# Reshaping a minibinder's interface with a LuxR family regulator

The starting design is a 76-residue minibinder that lays its second and third helices against a largely helical surface of a LuxR family transcriptional regulator from Paracoccus. All structures here, and all judgments of whether a mutation helps, harms or preserves binding, are computed rather than measured.

Target: MLGVLSQTVAEICAAEDLRQLEAALTRGTQALGFVSFNLCCGKASGREFMTDPTLTTWTLEERVAYDRDGWFERDPLLAHAVGTGPTLAWRRTDWQAGPHHDYYEYITSVGLQGGITVPMNRGSGRLGALTMLSLEDRPSQDRVHAAEIVANTARARLAAIGVENAVGRSASAGFRALSPCQKEILKWAAMGKSNADIGLIMGMTRRGIDYHMSAILRKLGVNSRVQAIVIFAQHHA

Starting design: MSDEDRERQEKALEELIEDRFGGGDLSPDDKEAKYIVRLLLKALRSQSDSDDDDDRREDHERIVKAARAFIESISR

Modelled complex:
Amino acid sequence: MLGVLSQTVAEICAAEDLRQLEAALTRGTQALGFVSFNLCCGKASGREFMTDPTLTTWTLEERVAYDRDGWFERDPLLAHAVGTGPTLAWRRTDWQAGPHHDYYEYITSVGLQGGITVPMNRGSGRLGALTMLSLEDRPSQDRVHAAEIVANTARARLAAIGVENAVGRSASAGFRALSPCQKEILKWAAMGKSNADIGLIMGMTRRGIDYHMSAILRKLGVNSRVQAIVIFAQHHA
Amino acid sequence: MSDEDRERQEKALEELIEDRFGGGDLSPDDKEAKYIVRLLLKALRSQSDSDDDDDRREDHERIVKAARAFIESISR
Repeated sequence: MLGVLSQTVAEICAAEDLRQLEAALTRGTQALGFVSFNLCCGKASGREFMTDPTLTTWTLEERVAYDRDGWFERDPLLAHAVGTGPTLAWRRTDWQAGPHHDYYEYITSVGLQGGITVPMNRGSGRLGALTMLSLEDRPSQDRVHAAEIVANTARARLAAIGVENAVGRSASAGFRALSPCQKEILKWAAMGKSNADIGLIMGMTRRGIDYHMSAILRKLGVNSRVQAIVIFAQHHA
Repeated sequence: MSDEDRERQEKALEELIEDRFGGGDLSPDDKEAKYIVRLLLKALRSQSDSDDDDDRREDHERIVKAARAFIESISR
């Protein structure tokens, strides 16, 4: 409904911090007929969509169970989100007769009937998406357009909040937004390890560590590795 | 993103608004849709210059594309 969409977009645009933006998204997704959302921006891998979402209605317990049960390898929505496809509007029976029958059983067991995934991946390789889940059948085209507007408005607002927070208090919020992997990388960097050494320690390539280090700097709103190390020291004392 | 690129993307949205909603007798739904697209224009204007220029360009292009698809859908 246009009135619901206009209210949602207005609240997103007025949000001054992540808490207000999360509240706007929570109210807006419910008003649009969805029971949950998961918003990710600037991620290095699809796994981070559930281990370190940007804003989400999923509880930590739910995300831990998702990881424990191995859904990162079997979730077709995640595969779509990290791919090159367009916005996906789906219904649970789309998965019934194909290679994702186990996902069909999973979503059936929790009462989900459909949803929308809006990929927002960047040319730089940084990954993003908005997924909204529904207890109702495949969302109409009008809800697809609404989801695309909400996703892109929220991403733009996240970028604007990042500048405002960097001026004031964004370092602490940025540190809490780091993934466990990124916190571990920063820990080794603070101990004086090179990216090549960190790669050896963590079983990753140096190029992979370089990529994560760049993401760490962006999340912390800083321009240098030394600045990132200072922020780590402030939060790990 | 250069000032020229930002102005080009903002102009594209302004033209889209004028083309579809420039008339004086808008239905309640058209008024609401116009308001939504004006909020998208505000979102473009609020983006930080500290972000990567390519990222801002991509975000602007996605917002314009979403606005166009949305406006086309409300005429059905």

The binder's Ile36, Leu39, Leu40 and Phe70 cover a hydrophobic patch formed by target Leu2, Leu5, Val9, Ala10 and Ile149. On helix 3, Asp55 and Asp59 form salt bridges within a cluster of target arginines, Arg122, Arg126 and Arg155.

Each variant is built on and compared with the best design so far, called the reference. Mutations are always in the binder.

## Helix 2 and the polar contacts

The first variant has glutamate in place of Ser46, which grazes target Ala160, and alanine in place of Ser48, which rests on target Val163. This variant is predicted to bind better, and it becomes the reference. Glu46 forms a salt bridge with target Arg157, and neighboring Gln47 gains contact with target Ala159. Ala48 has no lasting partner, so the new charge pair is the likelier cause, though neither mutation is tested alone.

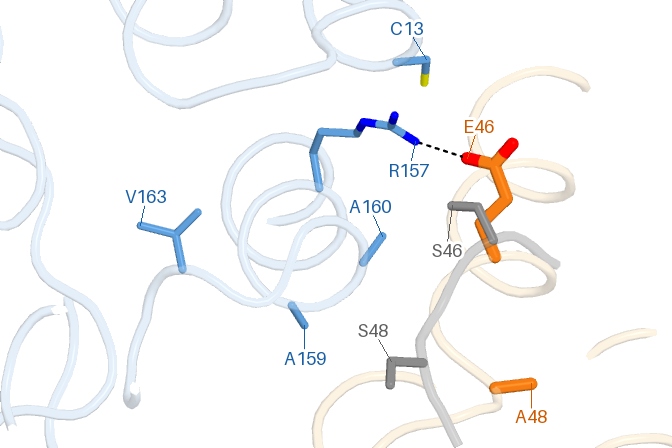
Glutamate in place of Ser46 and alanine in place of Ser48 near target Arg157 and Val163, with old side chains gray, new ones orange and target residues blue. These views use one predicted model apiece and draw its polar contacts as dashes; the description keeps to bonds found in a majority of the models.

Next come isoleucine in place of Leu40, which lies against target Ile149, and arginine in place of Lys42, which brushes target Cys13. Against the target, this variant is computed to perform worse than the reference. Ile40 keeps the same partner, while Arg42 finds none. Isoleucine branches close to the backbone and may suit this helix less well, but the contacts do not explain the loss.

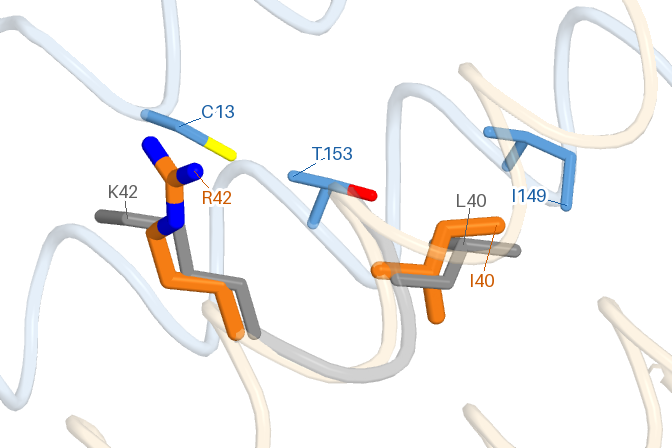
Isoleucine in place of Leu40 and arginine in place of Lys42, with target Cys13 and Ile149.

Glu32 hydrogen-bonds to target Ser6, Glu58 to the backbone of target Gly123, and Asp59 pairs with target Arg122 and Arg155. Engineered into the reference, histidine in place of Glu32, threonine in place of Glu58 and tyrosine in place of Asp59 loosen predicted binding. His32 keeps its hydrogen bond, but Thr58 does not, and Tyr59 lies against the arginines without balancing their charge. Losing those salt bridges is a plausible cause.

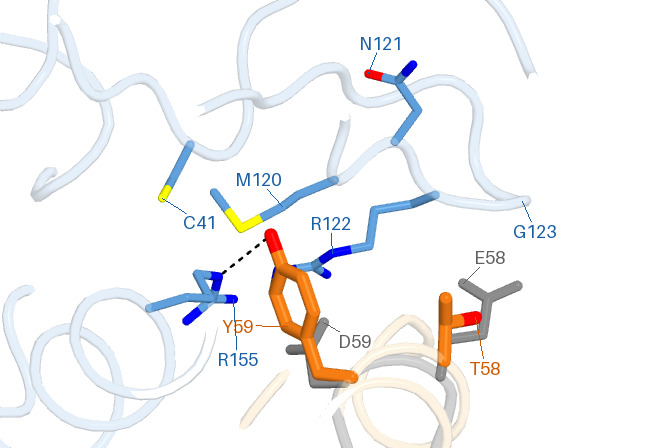
Tyrosine in place of Asp59 and threonine in place of Glu58, with target Arg122, Gly123 and Arg155.

Another variant puts methionine in place of Leu40, against target Ile149, with arginine in place of Glu7 and valine in place of Ile71, both off the interface. The model expects this binder to hold the target more avidly, and all three mutations enter the reference. Met40 still meets target Ile149, and Ile36 regains a contact there that it had lost. Flexible, unbranched methionine may let the patch settle better, although its companions could contribute indirectly.

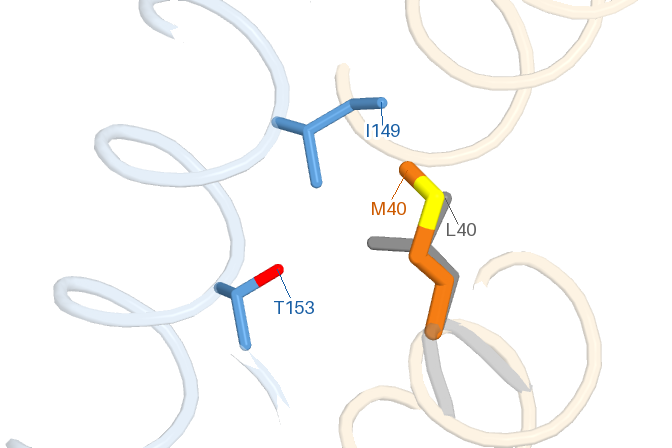
Methionine in place of Leu40 near target Ile149 and Thr153, with the old binder laid onto the new pose.

Arginine in place of Tyr35, which leans on target Ser6, comes with glutamate in place of Asp54, which has no steady partner. The computed verdict is unchanged binding, so the reference stays. Arg35 hydrogen-bonds to the same serine, apparently an even trade for the ring's packing.

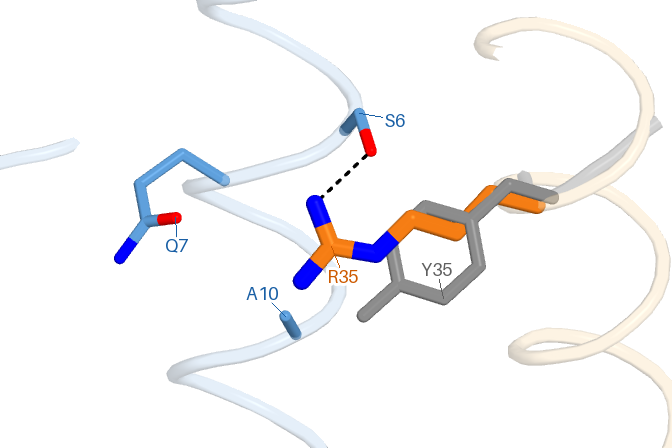
Arginine in place of Tyr35, with target Ser6, Gln7 and Ala10.

## The nonpolar faces of helices 2 and 3

Phe70 spans target Leu2 and Ile149, while Arg6 lies outside the interface. With valine in place of Phe70 and tyrosine in place of Arg6, the prediction is far worse binding. The model cannot place this binder with confidence, so there are no new contacts to read. Valine is probably too short to cover the surface that the ring buries.

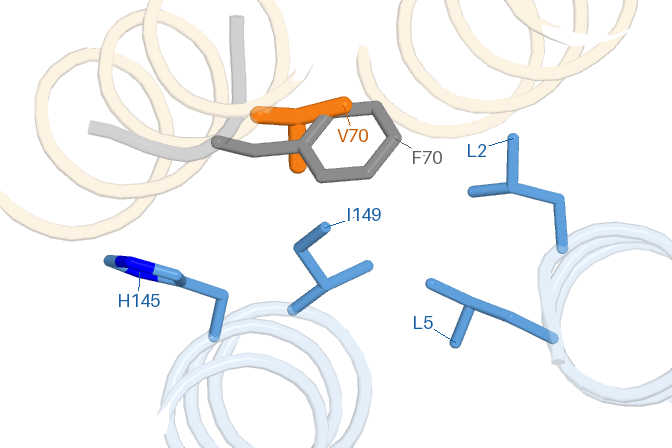
Valine in place of Phe70, laid onto the reference's pose beside target Leu2, Leu5, His145 and Ile149.

Arginine in place of Ala43, which lightly touches target Cys13, Thr153 and Ala156, is paired with isoleucine in place of the noncontacting Met1. In the model, this variant performs far worse than the reference. Arg43 presses on target Cys13 and brings positive charge close to target Arg157, whose salt bridge with Glu46 disappears. Crowding and repulsion are both likely, since an alanine with only faint contacts may sit where little else fits.

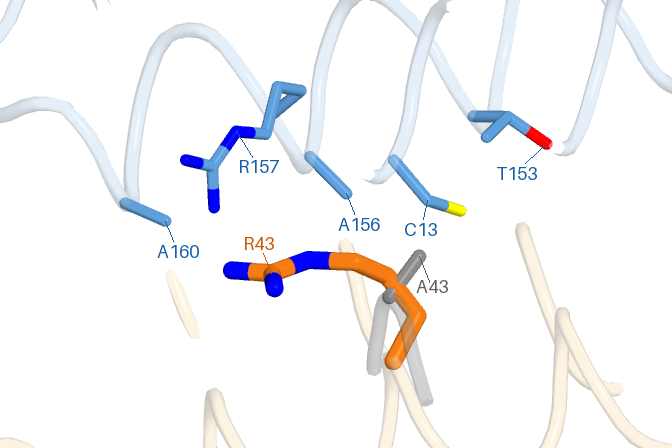
Arginine in place of Ala43, with target Cys13, Thr153, Ala156 and Arg157.

## Along helix 3

Arginine in place of Tyr35, over target Ser6, returns with arginine in place of Glu58, which touches target Arg122 and hydrogen-bonds to target Gly123. Built into the reference, the pair preserves predicted binding. Arg35 again bonds to the serine, and Arg58 touches both old partners but loses the hydrogen bond. New bonds from Asp55 to the backbone of target Gly123 and Ser124 may compensate.

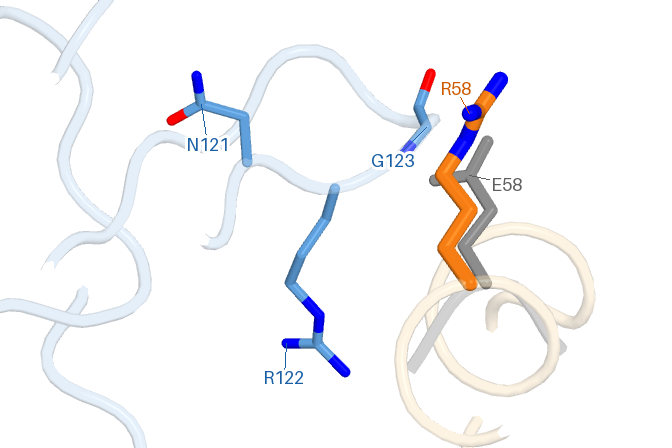
Arginine in place of Glu58, with target Asn121, Arg122 and Gly123.

Ser73 rests on target His145. With glutamate in place of Ser73, and lysine in place of Arg6 outside the interface, the binder is expected to hold much as before. Glu73 touches the same histidine without forming a salt bridge, so its charge seems to add little.

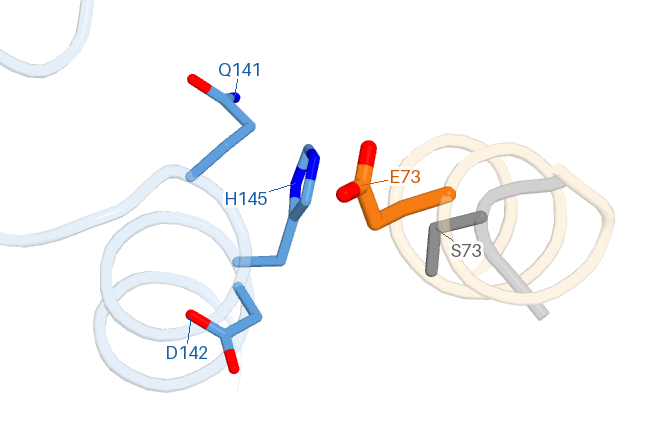
Glutamate in place of Ser73, with target Gln141, Asp142 and His145.

Valine in place of Ala66, which sits on target Glu148, accompanies asparagine in place of Asp52, which skims target Ser124. The predicted verdict is no real change. Asn52 stays marginal, and Val66 extends its reach to target Ile149. Meanwhile Asp55 loses its salt bridge to target Arg122, perhaps offsetting the extra packing.

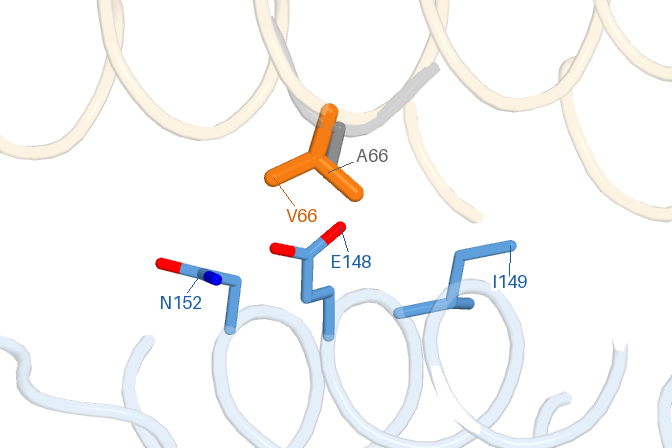
Valine in place of Ala66, with target Glu148, Ile149 and Asn152.

The next variant has glutamate in place of Met40 and arginine in place of Phe70, both on target Ile149, plus methionine in place of Glu58, beside target Arg122 and Gly123. It is predicted to bind far worse, and no reliable complex emerges. Burying charges against a hydrophobic patch means stripping away their water, which makes Glu40 and Arg70 the main suspects, though their effects cannot be separated.

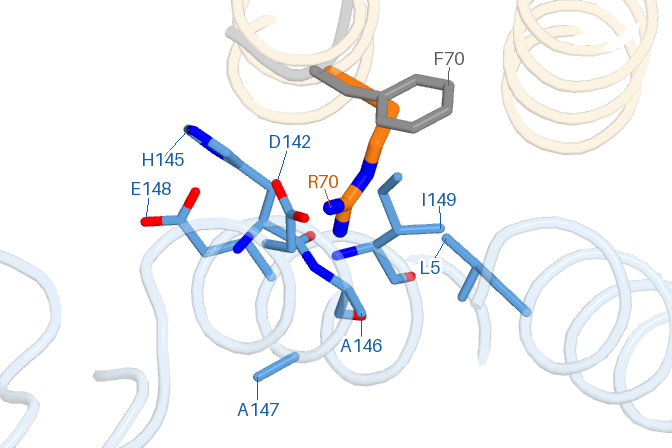
Arginine in place of Phe70, laid onto the reference's pose near target Leu5, His145 and Ile149.

## The rim and the connecting loop

Glutamine in place of Glu32, which touches target Leu2 and bonds to target Ser6, comes with arginine in place of the noncontacting Glu4. Computed performance is on par with the reference. Gln32 keeps the hydrogen bond, suggesting that this position does not need a negative charge.

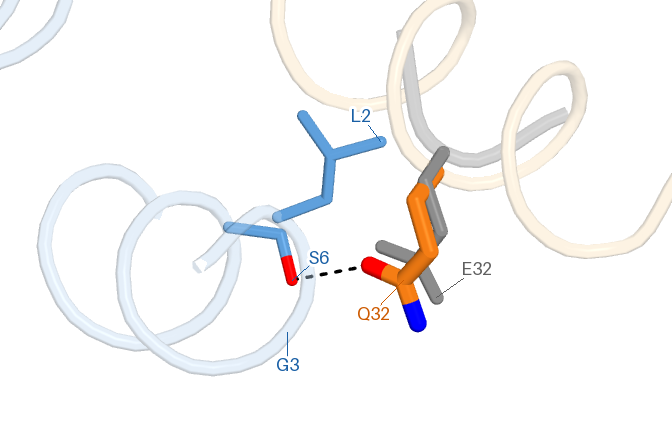
Glutamine in place of Glu32, with target Leu2, Gly3 and Ser6.

Alanine in place of Asp49 and proline in place of Asp51 alter loop residues with no lasting hold on the target. Introduced together, they preserve modelled binding. Neither new residue engages the target, and although Ala48 gains a backbone hydrogen bond to target Ala159, Asp55 loses its bridge to target Arg122. The loop appears tolerant.

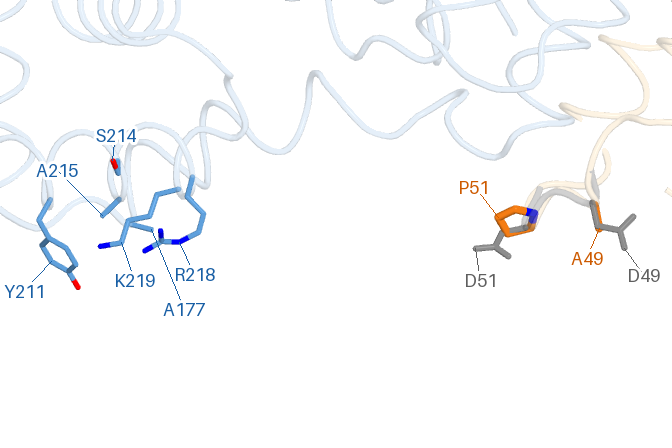
Alanine in place of Asp49 and proline in place of Asp51, with target Tyr211, Arg218 and Lys219.

Three familiar mutations now meet: arginine in place of Tyr35 at target Ser6, valine in place of Ala66 at target Glu148, and glutamate in place of the unengaged Asp54. The binder may well hold just as before, according to the prediction. Arg35 repeats its hydrogen bond and Val66 again reaches target Ile149, but combining them uncovers no hidden gain.

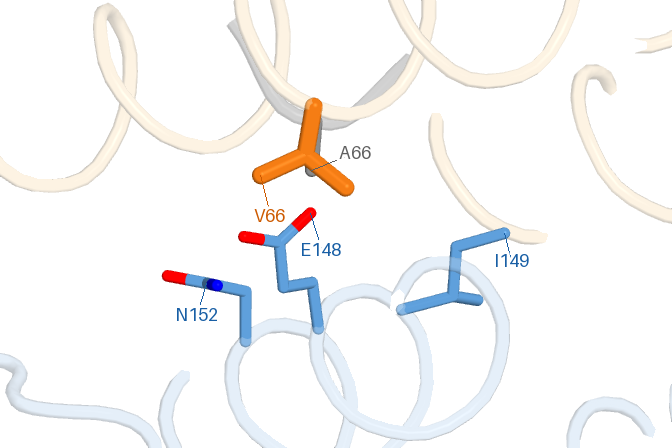
Valine in place of Ala66 in the combined variant, beside target Glu148, Ile149 and Asn152.

A related variant has arginine in place of Tyr35 at target Ser6, with glutamate in place of Asp54 and leucine in place of Ile74, neither in steady contact. The model's verdict is unchanged binding. Arg35 bonds to the serine, while Glu54 and Leu74 stay unengaged, which probably explains their lack of effect.

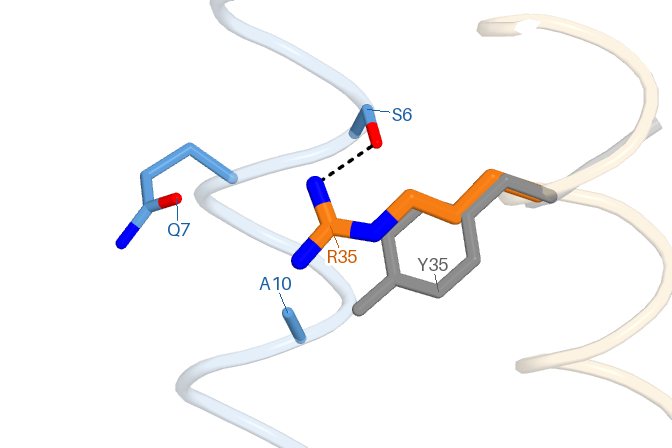
Arginine in place of Tyr35, beside target Ser6, Gln7 and Ala10.

## Around target Leu2 and Glu148

Tyrosine in place of Phe70, which covers target Leu2 and Ile149, is joined by lysine in place of Arg7, off the interface. This variant is predicted to bind about the same. Tyr70 keeps target Ile149 and trades target Leu2 for Leu5 and His145. Set beside the valine and arginine variants, this suggests that position 70 needs a large aromatic ring and tolerates an added hydroxyl.

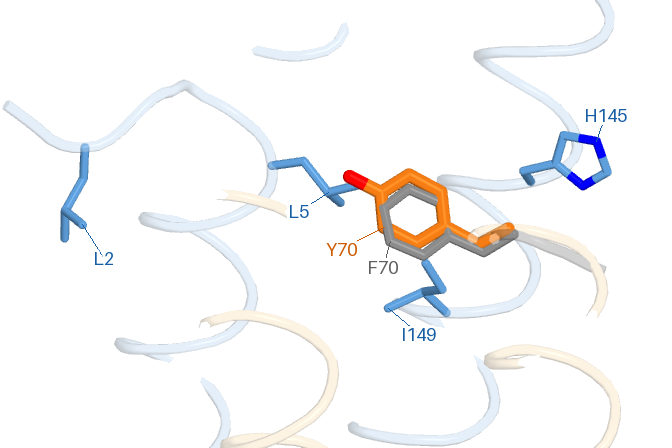
Tyrosine in place of Phe70, with target Leu2, Leu5, His145 and Ile149.

Threonine in place of Asp29, which touches target Leu2, comes with proline in place of the noncontacting Asp49. Against the target, the variant is computed to match the reference. Thr29 meets the same leucine, a contact that seems indifferent to charge.

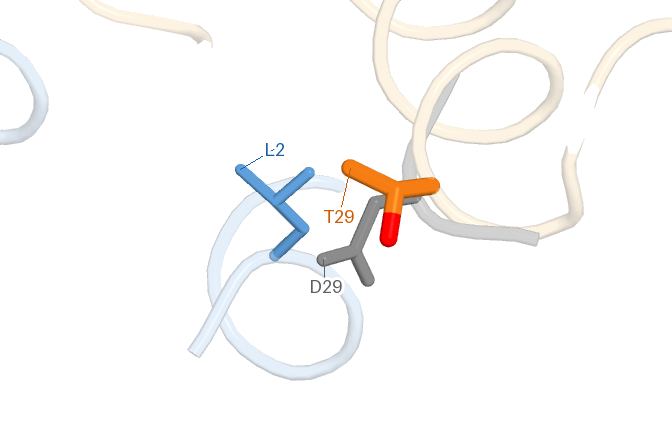
Threonine in place of Asp29, with target Leu2.

Glu46 pairs with target Arg157, and Ala66 sits on target Glu148. Engineered into the reference, tyrosine in place of Glu46 and tyrosine in place of Ala66 greatly loosen predicted binding. Tyr46 gives up the salt bridge and only grazes target Ala160, while Tyr66 lies against target Glu148 and Asn152. The lost charge pair, excess bulk at position 66, or both could be responsible.

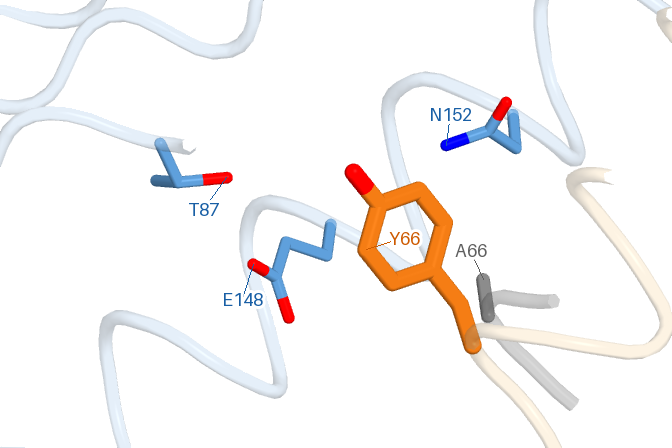
Tyrosine in place of Ala66, with target Thr87, Glu148 and Asn152.

## The whole interface

The best design carries glutamate in place of Ser46, alanine in place of Ser48, arginine in place of Glu7, methionine in place of Leu40 and valine in place of Ile71. It is predicted to bind far better than the starting design, and its interface is modelled with confidence.

Final design: MSDEDRRRQEKALEELIEDRFGGGDLSPDDKEAKYIVRLMLKALREQADSDDDDDRREDHERIVKAARAFVESISR

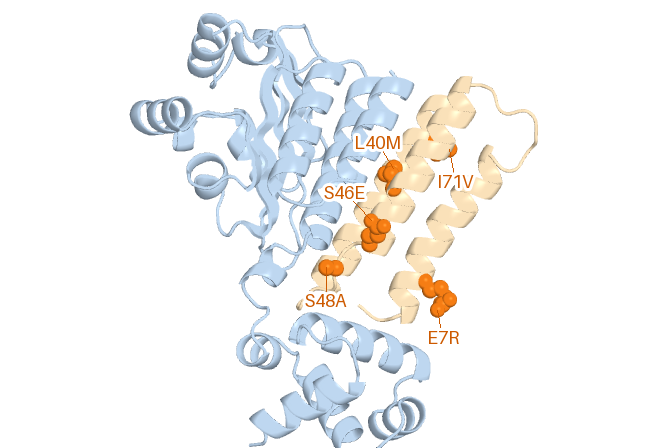
The final complex, with the target pale blue, the binder pale orange and side chains that differ from the start as orange spheres.

The predictions favor a binder that covers the target's hydrophobic patch with Ile36, Leu39, a flexible nonpolar residue such as methionine at 40, and phenylalanine or tyrosine at 70. They also favor acidic side chains facing the target's arginines, especially Glu46 for target Arg157 and Asp59 for target Arg122 and Arg155. Asp55 joins this network, although its bridge to target Arg122 appears dispensable. Small residues suit the close approaches: alanine at 43, and alanine or valine at 66.

Binder positions 29, 32, 35, 58 and 73 and the connecting loop accept some variation without predicted gain. The changes to avoid, each inferred from variants with several mutations, are charges on the hydrophobic patch, a small residue at 70, a bulky positive one at 43, loss of the acids at 46 and 59, and possibly isoleucine at 40 or a large ring at 66.